# Fitting an antibody to a helical site on a ParE-like toxin

How does an antibody grip a surface where charged and greasy side chains sit side by side? Covering hydrocarbon is favorable, but taking a charge out of water is costly unless it finds a partner. That is our problem on this largely helical site of a bacterial ParE-like toxin domain protein, from a type II toxin-antitoxin system.

Here is the target: MALKILSTPTFNRVVKKMPARDKKVVDQVVMEITAAPAIGKEKKGDLAGVFVFKFKINKQETLLAYRLLPDKRKPQEVVLLNIGSHENFYTIMKR

And here is the starting antibody Fv: VH: QVQLVQSGAEVKKPGASVKVSCKASGYTFTDYFIHWVRQAPGQGLEWMGYIHPKSGVTNYHQNFKDRVTMTRDTSISTAYMELSRLRSDDTAVYYCARDFSAGQGDGFFDPWGQGTTVTVSS VL: DIVMSQSPSSLSASVGDRVTITCKSSQSLVFGLFGTNYLAWYQQKPGKSPKLLIYWADELESGVPDRFSGSGSGTDFTLTISSLQPEDFATYYCQQAYNPFTFGQGTKLEIK

The predicted pose of the binder on its target:
């Protein structure tokens, strides 16, 4: 069964502002995550259970944060939490 | 200038093997998947598989899985495709092509090598 | 494998004509939050390797003239040449970008 893709308001606000071509890059990244859910780096501490996948948009490093539900071993859903450059990325995530 | 340059034409007999080379220049070879696509005379294009040059990981179309081997030599930025147990219907132009996206196998091909004609006849 | 069907198989047109080539897939090529279509168009001139024209159904590759455009979604896609030039005679292929990747059988465009 294919993984269900969910997203947060934080994620949605960032991607809504993107140019059309950049949105297609995001869709490609989401395809890769659904194909191999453990591909992102799992975070620890305050962000335990959050995975971060690094990729490039227009040669600029971009981060995508997500969770796997109900658990990482047999996920049924991918929840897209945040996307952006690494400057404010983790600060926003702790809200 | 990003460029893929392939080895020259080959004439083979049925049952033999052929190894085609594809030398990359103008970009970081290990960052992009290399695909192999063939085109029989008067026919369309047929994807054969890819190799990830950094890791050496391959993925072959089921039709070629038992006869194709894709390798690379990162020290000379060169990919190879070897097809064994050749049959007359393997007569085709064989292309290498770069995936257009770094680090991912997106399946859009840019650029292509110039092609290598392989003729299999008795 | 996803079957890609092109129409027409061949056509003749004059310089300056608007040309439309269609491609149908046996399965939807849509994925993701934004409905991205995993389809490309290539041009191949006699004796030459294919050249990428359009990716993600409607994105023009760098260096490709803007008289080329792509449209469509899901299973039905169109390549349009708005004003045909002498250098545009070639065979055109659509290609879907789900593994295993497959191509349409081609459309041969002849210019009169």
């Amino acid at each position: 069964m294919a993984l269900k893709i969910l997203s947060t308001p934080t994620f949605n606000r960032v991607v809504k502002k993107m140019p059309a071509r950049d949105k297609k890059v995001v869709d490609q990244v989401v395809m890769e995550i659904t194909a191999a859910p453990a591909i992102g780096k799992e975070k620890k501490g305050d962000l335990a259970g959050v995975f971060v996948f690094k990729f490039k948009i227009n040669k600029q490093e971009t981060l995508l944060a997500y969770r796997l539900l109900p658990d990482k071993r047999k996920p049924q859903e991918v929840v897209l939490l945040n996307i952006g450059s690494h400057e404010n990325f983790y600060t926003i995530m702790k809200r | 200038q990003v460029q893929l340059v392939q080895s020259g034409a080959e004439v083979k007999k049925p049952g033999a093997s052929v190894k085609v080379s594809c030398k990359a220049s103008g970009y970081t070879f290990t960052d992009y998947f290399i695909h192999w696509v063939r085109q029989a005379p008067g026919q369309g294009l047929e994807w054969m598989g890819y190799i990830h040059p950094k890791s050496g990981v391959t993925n072959y179309h089921q039709n070629f899985k038992d006869r194709v081997t894709m390798t690379r030599d990162t020290s000379i930025s060169t990919a190879y495709m070897e097809l064994s147990r050749l049959r007359s219907d393997d007569t085709a132009v064989y292309y290498c092509a770069r995936d257009f996206s770094a680090g991912q196998g997106d399946g859009f091909f840019d650029p292509w090598g110039q092609g290598t004609t392989v003729t299999v006849s008795s | 494998d996803i079957v890609m069907s092109q129409s027409p198989s061949s056509l003749s047109a004059s310089v300056g004509d608007r040309v439309t080539i269609t491609c149908k897939s046996s399965q939807s090529l849509v994925f993701g939050l934004f409905g991205t279509n995993y389809l490309a168009w290539y041009q191949q001139k006699p004796g030459k390797s294919p050249k990428l024209l359009i990716y993600w159904a409607d994105e023009l590759e760098s260096g490709v003239p803007d008289r080329f455009s792509g449209s469509g979604s899901g299973t039905d896609f169109t390549l349009t040449i708005s004003s045909l030039q002498p250098e545009d005679f070639a065979t055109y292929y659509c290609q879907q970008a789900y593994n295993p990747f497959t191509f349409g059988q081609g459309t041969k465009l002849e210019i009169k």

Every structure and outcome reflects a model's prediction of the interface, with nothing measured at the bench. Numbering is sequential along each chain. Antibody residues carry VH or VL, and all others belong to the target. Each trial is compared with the parent sequence, the best design so far.

## 1. VL p.Phe34Ser

We begin in CDR-L1, where VL Phe34 lies against Val15, Lys23, Val26 and Asp27. Serine is predicted to be strongly deleterious. No reliable binding geometry emerges, probably because so small a side chain cannot cover this patch.

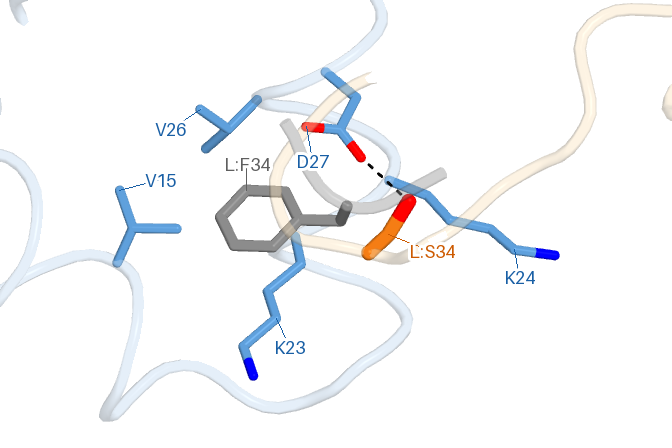
VL p.Phe34Ser, old side chain gray and new orange, with target Val15, Lys23, Val26 and Asp27 in blue. In every panel, a dashed line is a polar contact in that particular model; the discussion ignores those that don't recur across predictions.

## 2. VH p.Gly105Arg

In CDR-H3, VH Gly105 makes no consistent contact. With arginine, the modelled interface improves greatly, and this becomes the parent sequence. The new hydrogen bonds, to Gln28 and Glu32, involve backbone, so replacing flexible glycine may help settle the loop.

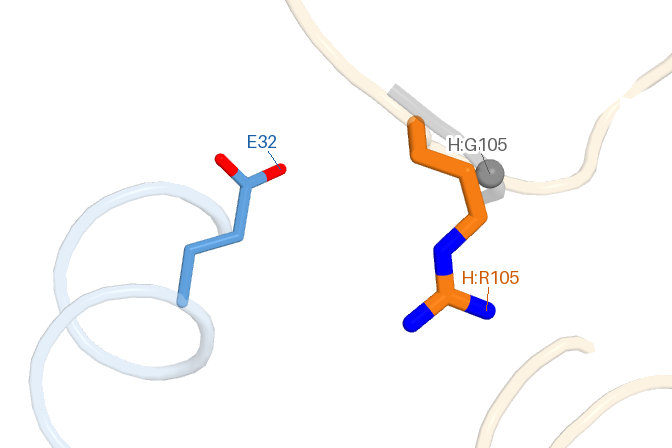
VH p.Gly105Arg beside target Glu32.

## 3. VH p.Gln104Ser, p.Arg105Ala, p.Asp106Phe; VL p.Gly32Leu

VH Gln104 skims the surface around Val29, VH Arg105 makes those backbone bonds, VH Asp106 rests on Gln28, and VL Gly32 grazes Asp27. The combination underperforms badly in silico. It cannot be placed with confidence, and we cannot single out one mutation.

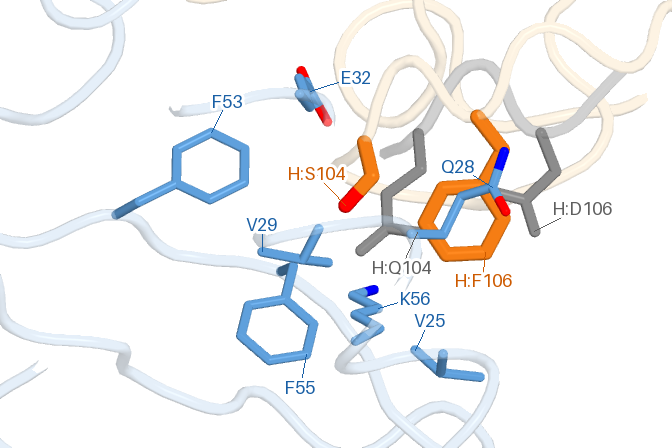
VH p.Asp106Phe and p.Gln104Ser near target Gln28, Val29, Glu32 and Phe55.

## 4. VL p.Leu33Tyr

VL Leu33, in CDR-L1, touches Phe11 and Leu80 while its backbone bonds to Asp27. Tyrosine is predicted to be damaging. It keeps Phe11 and the backbone bond, reaches Ser7 and Val15, and hydrogen-bonds to Asn12, but leaves Leu80. A compact, nonpolar side chain apparently fits better.

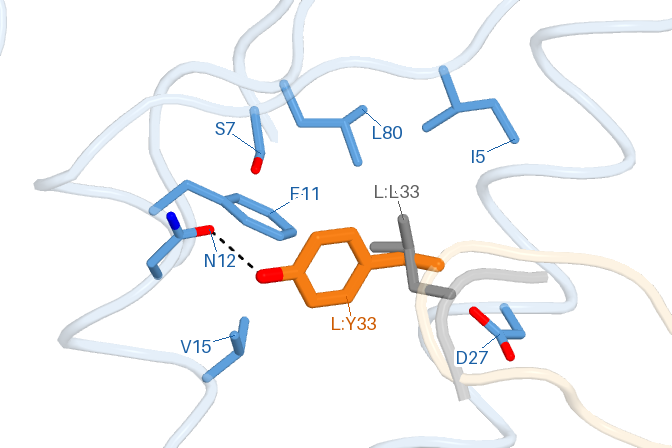
VL p.Leu33Tyr among target Ser7, Phe11, Asn12, Val15 and Leu80.

## 5. VH p.Ser101Trp; VL p.Gly35His, p.Tyr38Phe, p.Glu59Gln

VH Ser101 has no stable contact, and VL Gly35 bonds to Asp27 through its backbone. VL Tyr38 touches Met31 and hydrogen-bonds to Gln28, while VL Glu59 touches Arg21 and pairs with Lys24. Together the mutations are predicted to be beneficial, and all four are carried forward.

VH Trp101 now meets Gln28. VL Phe38 keeps its packing without the hydrogen bonds, VL His35 keeps the backbone bond, and VL Gln59 loses the salt bridge. Elsewhere, VL Trp56 bonds to Gln28, VH Arg105 pairs with Glu32, and VH Asp106 no longer crowds that like charge. These gains plausibly outweigh the losses, though this trial credits no single mutation.

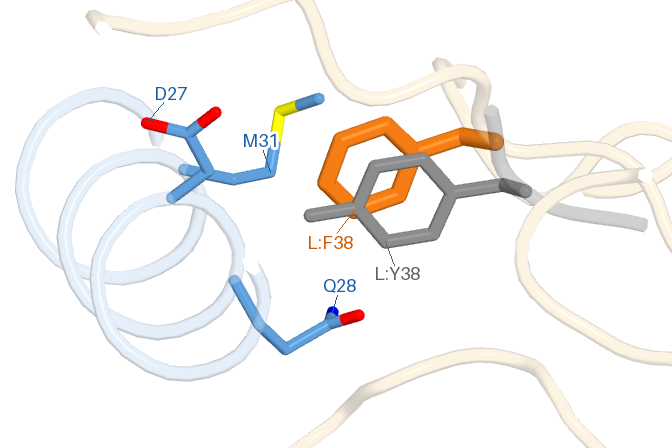
VL p.Tyr38Phe with target Asp27, Gln28 and Met31.

## 6. VL p.Phe31Tyr

VL Phe31, in CDR-L1, nestles among Ile5, Val30, Met31 and Thr34. Add a hydroxyl, and the modelled interface deteriorates. Tyrosine hydrogen-bonds to Thr34 but loses Ile5, suggesting that nonpolar packing is worth more here than a polar bond.

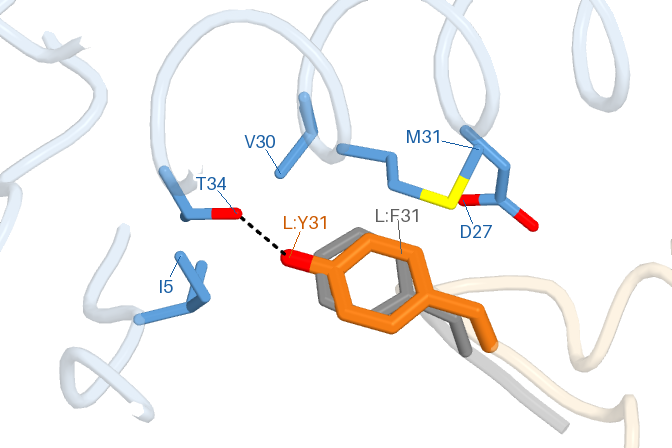
VL p.Phe31Tyr among target Ile5, Val30, Met31 and Thr34.

## 7. VL p.His35Gly

VL His35 offers Asp27 a backbone hydrogen bond. Returning to glycine is predicted to be neutral, and the parent sequence keeps histidine. Glycine makes the same bond, so the side chain probably adds little.

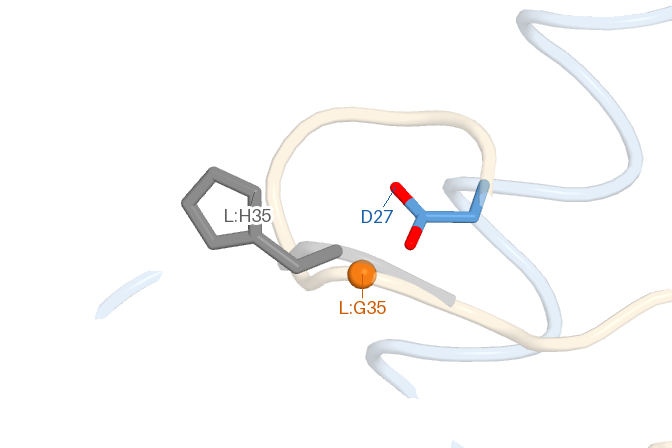
VL p.His35Gly beside target Asp27.

## 8. VH p.Gln104Ser; VL p.Gly32Leu, p.Leu33Ala, p.Phe38Arg

VH Gln104 and VL Gly32 only brush the target, whereas VL Leu33 contacts Phe11 and VL Phe38 covers Gln28 and Met31. This set is predicted to be severely damaging. No dependable complex appears, perhaps because two hydrophobic contacts are removed at once.

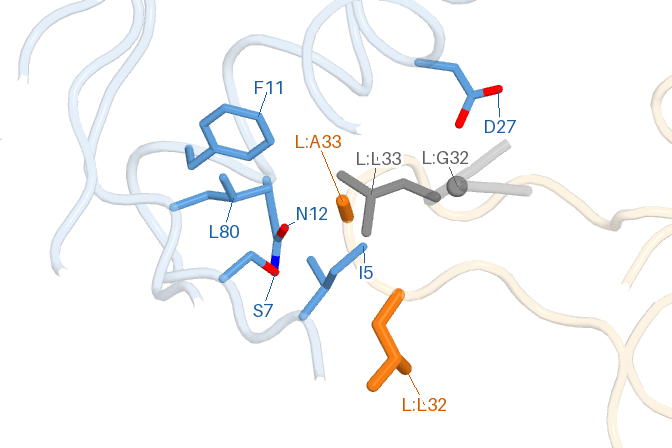
VL p.Leu33Ala and p.Gly32Leu near target Ile5, Phe11, Asp27 and Leu80.

## 9. VL p.Gly32Lys

VL Gly32 makes only glancing contact with Asp27. Lysine underperforms in silico. It reaches Ile5, but VL Leu33 loses Phe11 and its bond to Asp27, and VL Phe31 loses Thr34. Although other contacts form, glycine seems to allow a loop shape that serves its neighbors better.

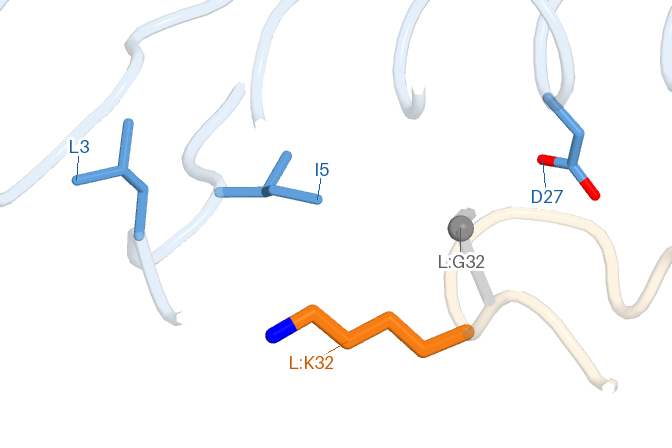
VL p.Gly32Lys with target Leu3, Ile5 and Asp27.

## 10. VH p.Phe108Ala; VL p.Phe34Ser, p.Phe38Leu, p.Tyr98Asp

Here four aromatic rings change. VH Phe108 grazes Gln28, VL Phe34 covers the Val15 patch, and VL Phe38 and VL Tyr98 share Met31. The modelled interface deteriorates sharply, leaving no trustworthy geometry. VL p.Phe34Ser was strongly deleterious alone, so it may be explanation enough.

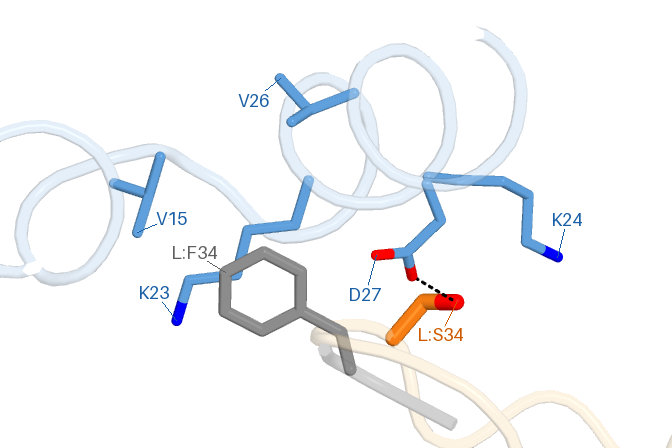
VL p.Phe34Ser facing target Val15, Lys23, Val26 and Asp27.

## 11. VH p.Asp106Tyr

Back in CDR-H3, VH Asp106 leans on Gln28. Tyrosine is predicted to be tolerated, and the parent sequence stands. The ring also touches Gln28. Contacts elsewhere are gained at Arg21 and Glu32 and lost at Gln28, which may roughly cancel.

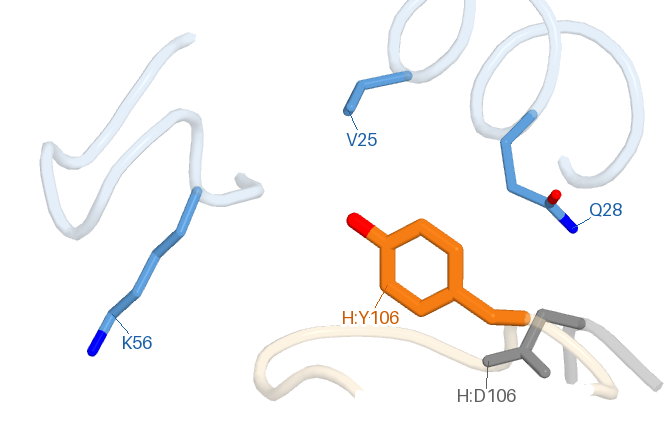
VH p.Asp106Tyr near target Val25, Gln28 and Lys56.

## 12. VH p.Arg105Tyr

VH Arg105 now forms a salt bridge with Glu32. The mutation is predicted to be deleterious. Tyrosine makes a backbone hydrogen bond to Glu32 but offers no positive charge, so the lost ion pair is the likely cost.

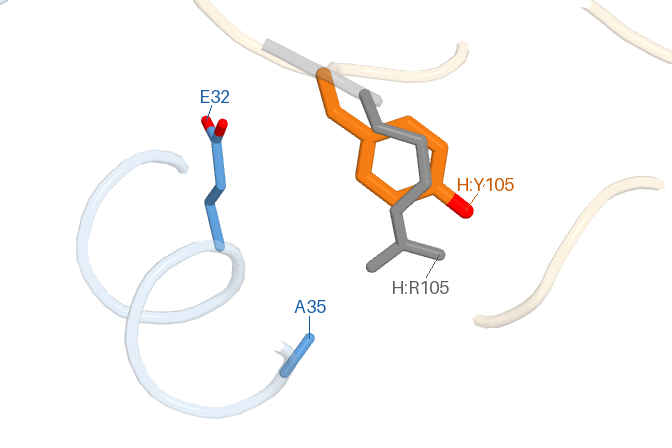
VH p.Arg105Tyr beside target Glu32 and Ala35.

## 13. VL p.Phe34Leu, p.Tyr55Phe, p.Asp58Arg, p.Gln59Gly

VL Phe34 sits against Val15 and Val26, and framework residue VL Tyr55 hydrogen-bonds to Arg21. In CDR-L2, VL Asp58 pairs with Lys24, while VL Gln59 brushes both basic residues. The variant underperforms by a wide margin in silico. Its placement is uncertain, and while an arginine facing Lys24 could be repulsive, the four effects cannot be separated.

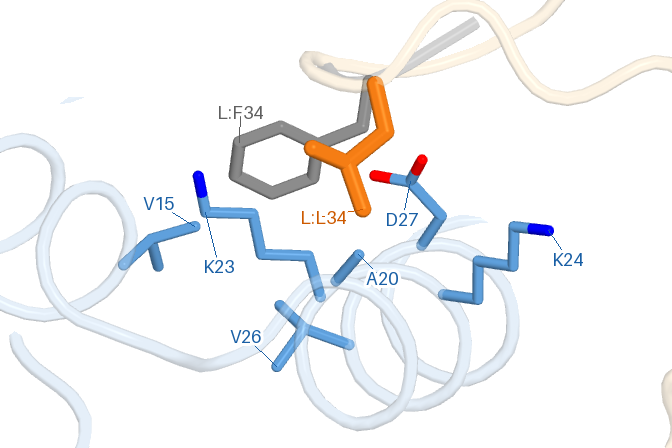
VL p.Phe34Leu among target Val15, Lys23, Val26 and Asp27.

## 14. VH p.Gln104Ile, p.Arg105Gly; VL p.Phe34Ser, p.His35Gly

VH Gln104 lightly touches Gln28, Val29 and Phe55, and VH Arg105 pairs with Glu32. VL Phe34 fills its patch and, like VL His35, bonds to Asp27. These mutations are predicted to be highly damaging.

VH Ile104 meets Val29, and VL Ser34 bonds to Asp27 but gives up Val15 and Val26. Both glycines hardly engage, and the salt bridges from VH Arg105 and VL Asp58 disappear. Given trials 1 and 2, losing the ring and the arginine probably matters most.

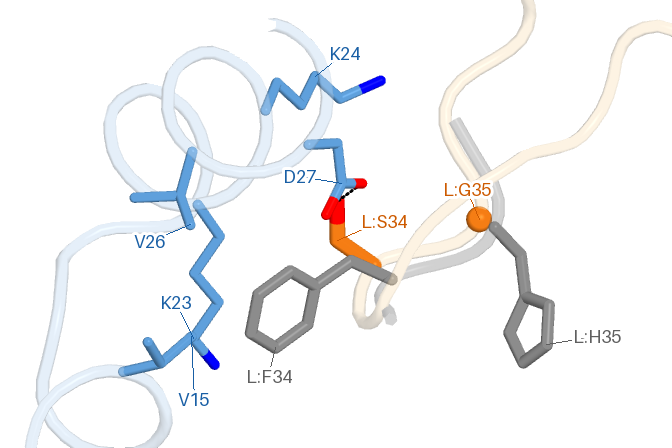
VL p.Phe34Ser and p.His35Gly with target Val15, Lys23, Val26 and Asp27.

## 15. VL p.Gln59Glu

VL Gln59 sits loosely beside Arg21 and Lys24. Restoring the starting glutamate is predicted to be advantageous, and gives us a new parent sequence. It forms salt bridges with both, while VH Gln104 gains contact with Glu32 and Phe53. Firmer engagement of this basic patch likely helps, suggesting that trial 5 improved despite its glutamine.

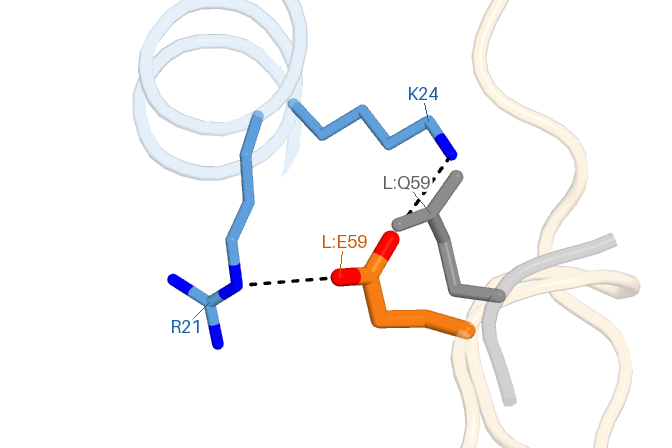
VL p.Gln59Glu beside target Arg21 and Lys24.

## 16. VL p.Glu59Ile

VL Glu59 pairs with Arg21 and Lys24, so what happens with a hydrocarbon? The exchange is predicted to be neutral, and glutamate stays. Isoleucine forms no salt bridge but lies against Lys24. Evidently packing may substitute for charge pairing here, whereas glutamine offered little of either.

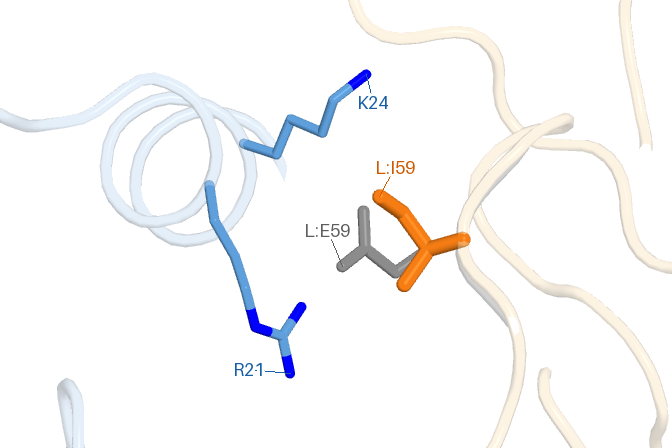
VL p.Glu59Ile with target Arg21 and Lys24.

## 17. VL p.Phe31Leu, p.Gly32Pro, p.Tyr55Phe, p.Glu59Lys

VL Phe31 occupies the Ile5 patch, VL Gly32 skims Asp27, VL Tyr55 bonds to Arg21, and VL Glu59 pairs with Arg21 and Lys24. The modelled interface deteriorates drastically. No convincing arrangement remains. Proline could distort the loop and lysine could repel the basic patch, but neither is tested alone.

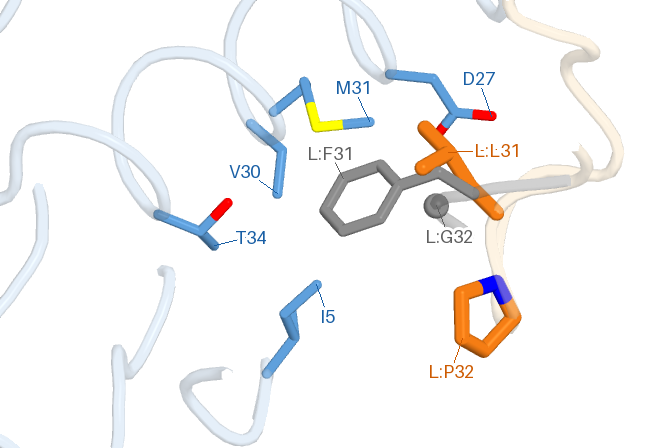
VL p.Phe31Leu and p.Gly32Pro, laid onto the earlier design's pose, near target Ile5, Asp27, Val30 and Met31.

## 18. VL p.Phe34Asn

The VL Phe34 ring spans Val15, Lys23, Val26 and Asp27. Asparagine underperforms the parent sequence in silico. It hydrogen-bonds to Asp27 and the Lys23 backbone but loses both valines. As with serine, polar bonds seem a poor exchange for hydrophobic cover.

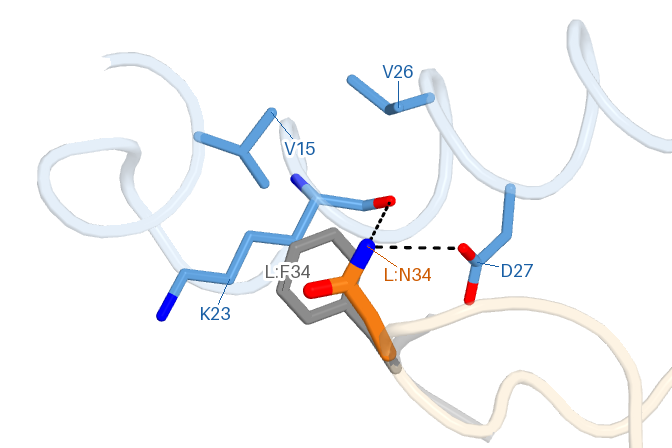
VL p.Phe34Asn among target Val15, Lys23, Val26 and Asp27.

## What this target wants

The best design overall comes from trial 15. It carries VH p.Ser101Trp and p.Gly105Arg with VL p.Gly35His and p.Tyr38Phe, has a confidently predicted interface, and far outperforms the start in silico.

Here is its sequence: VH: QVQLVQSGAEVKKPGASVKVSCKASGYTFTDYFIHWVRQAPGQGLEWMGYIHPKSGVTNYHQNFKDRVTMTRDTSISTAYMELSRLRSDDTAVYYCARDFWAGQRDGFFDPWGQGTTVTVSS VL: DIVMSQSPSSLSASVGDRVTITCKSSQSLVFGLFHTNFLAWYQQKPGKSPKLLIYWADELESGVPDRFSGSGSGTDFTLTISSLQPEDFATYYCQQAYNPFTFGQGTKLEIK

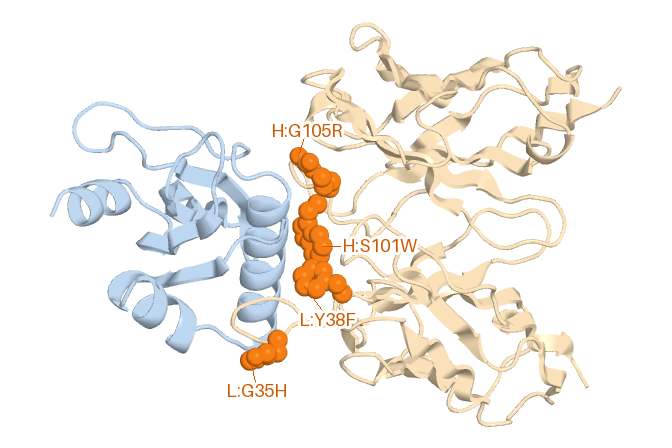
The whole final complex, target pale blue and binder pale orange, with side chains that differ from the start as orange spheres.

The predictions favor a CDR-L1 that does two jobs. Its side chains cover nonpolar surface, with phenylalanine at VL 31 and 34 and leucine at VL 33. Meanwhile, the backbone of VL 33 to 36 and the VL Thr36 hydroxyl satisfy Asp27, probably helped by glycine at VL 32.

Around this loop, they favor aromatic cover for Gln28 and Met31, shared among VH Trp101, VL Phe38, VL Trp56 and VL Tyr98, and an arginine at VH 105 facing Glu32. VL Tyr55 and VL Asp58 partner Arg21 and Lys24, alongside either glutamate or isoleucine at VL 59. VL 35 and VH 106 also allow some latitude.

They disfavor small polar residues at VL 34, tyrosine at VL 31 or 33, lysine at VL 32, and losing the VH arginine. Above all, in these models, an extra hydrogen bond does not repay lost hydrophobic contact in CDR-L1.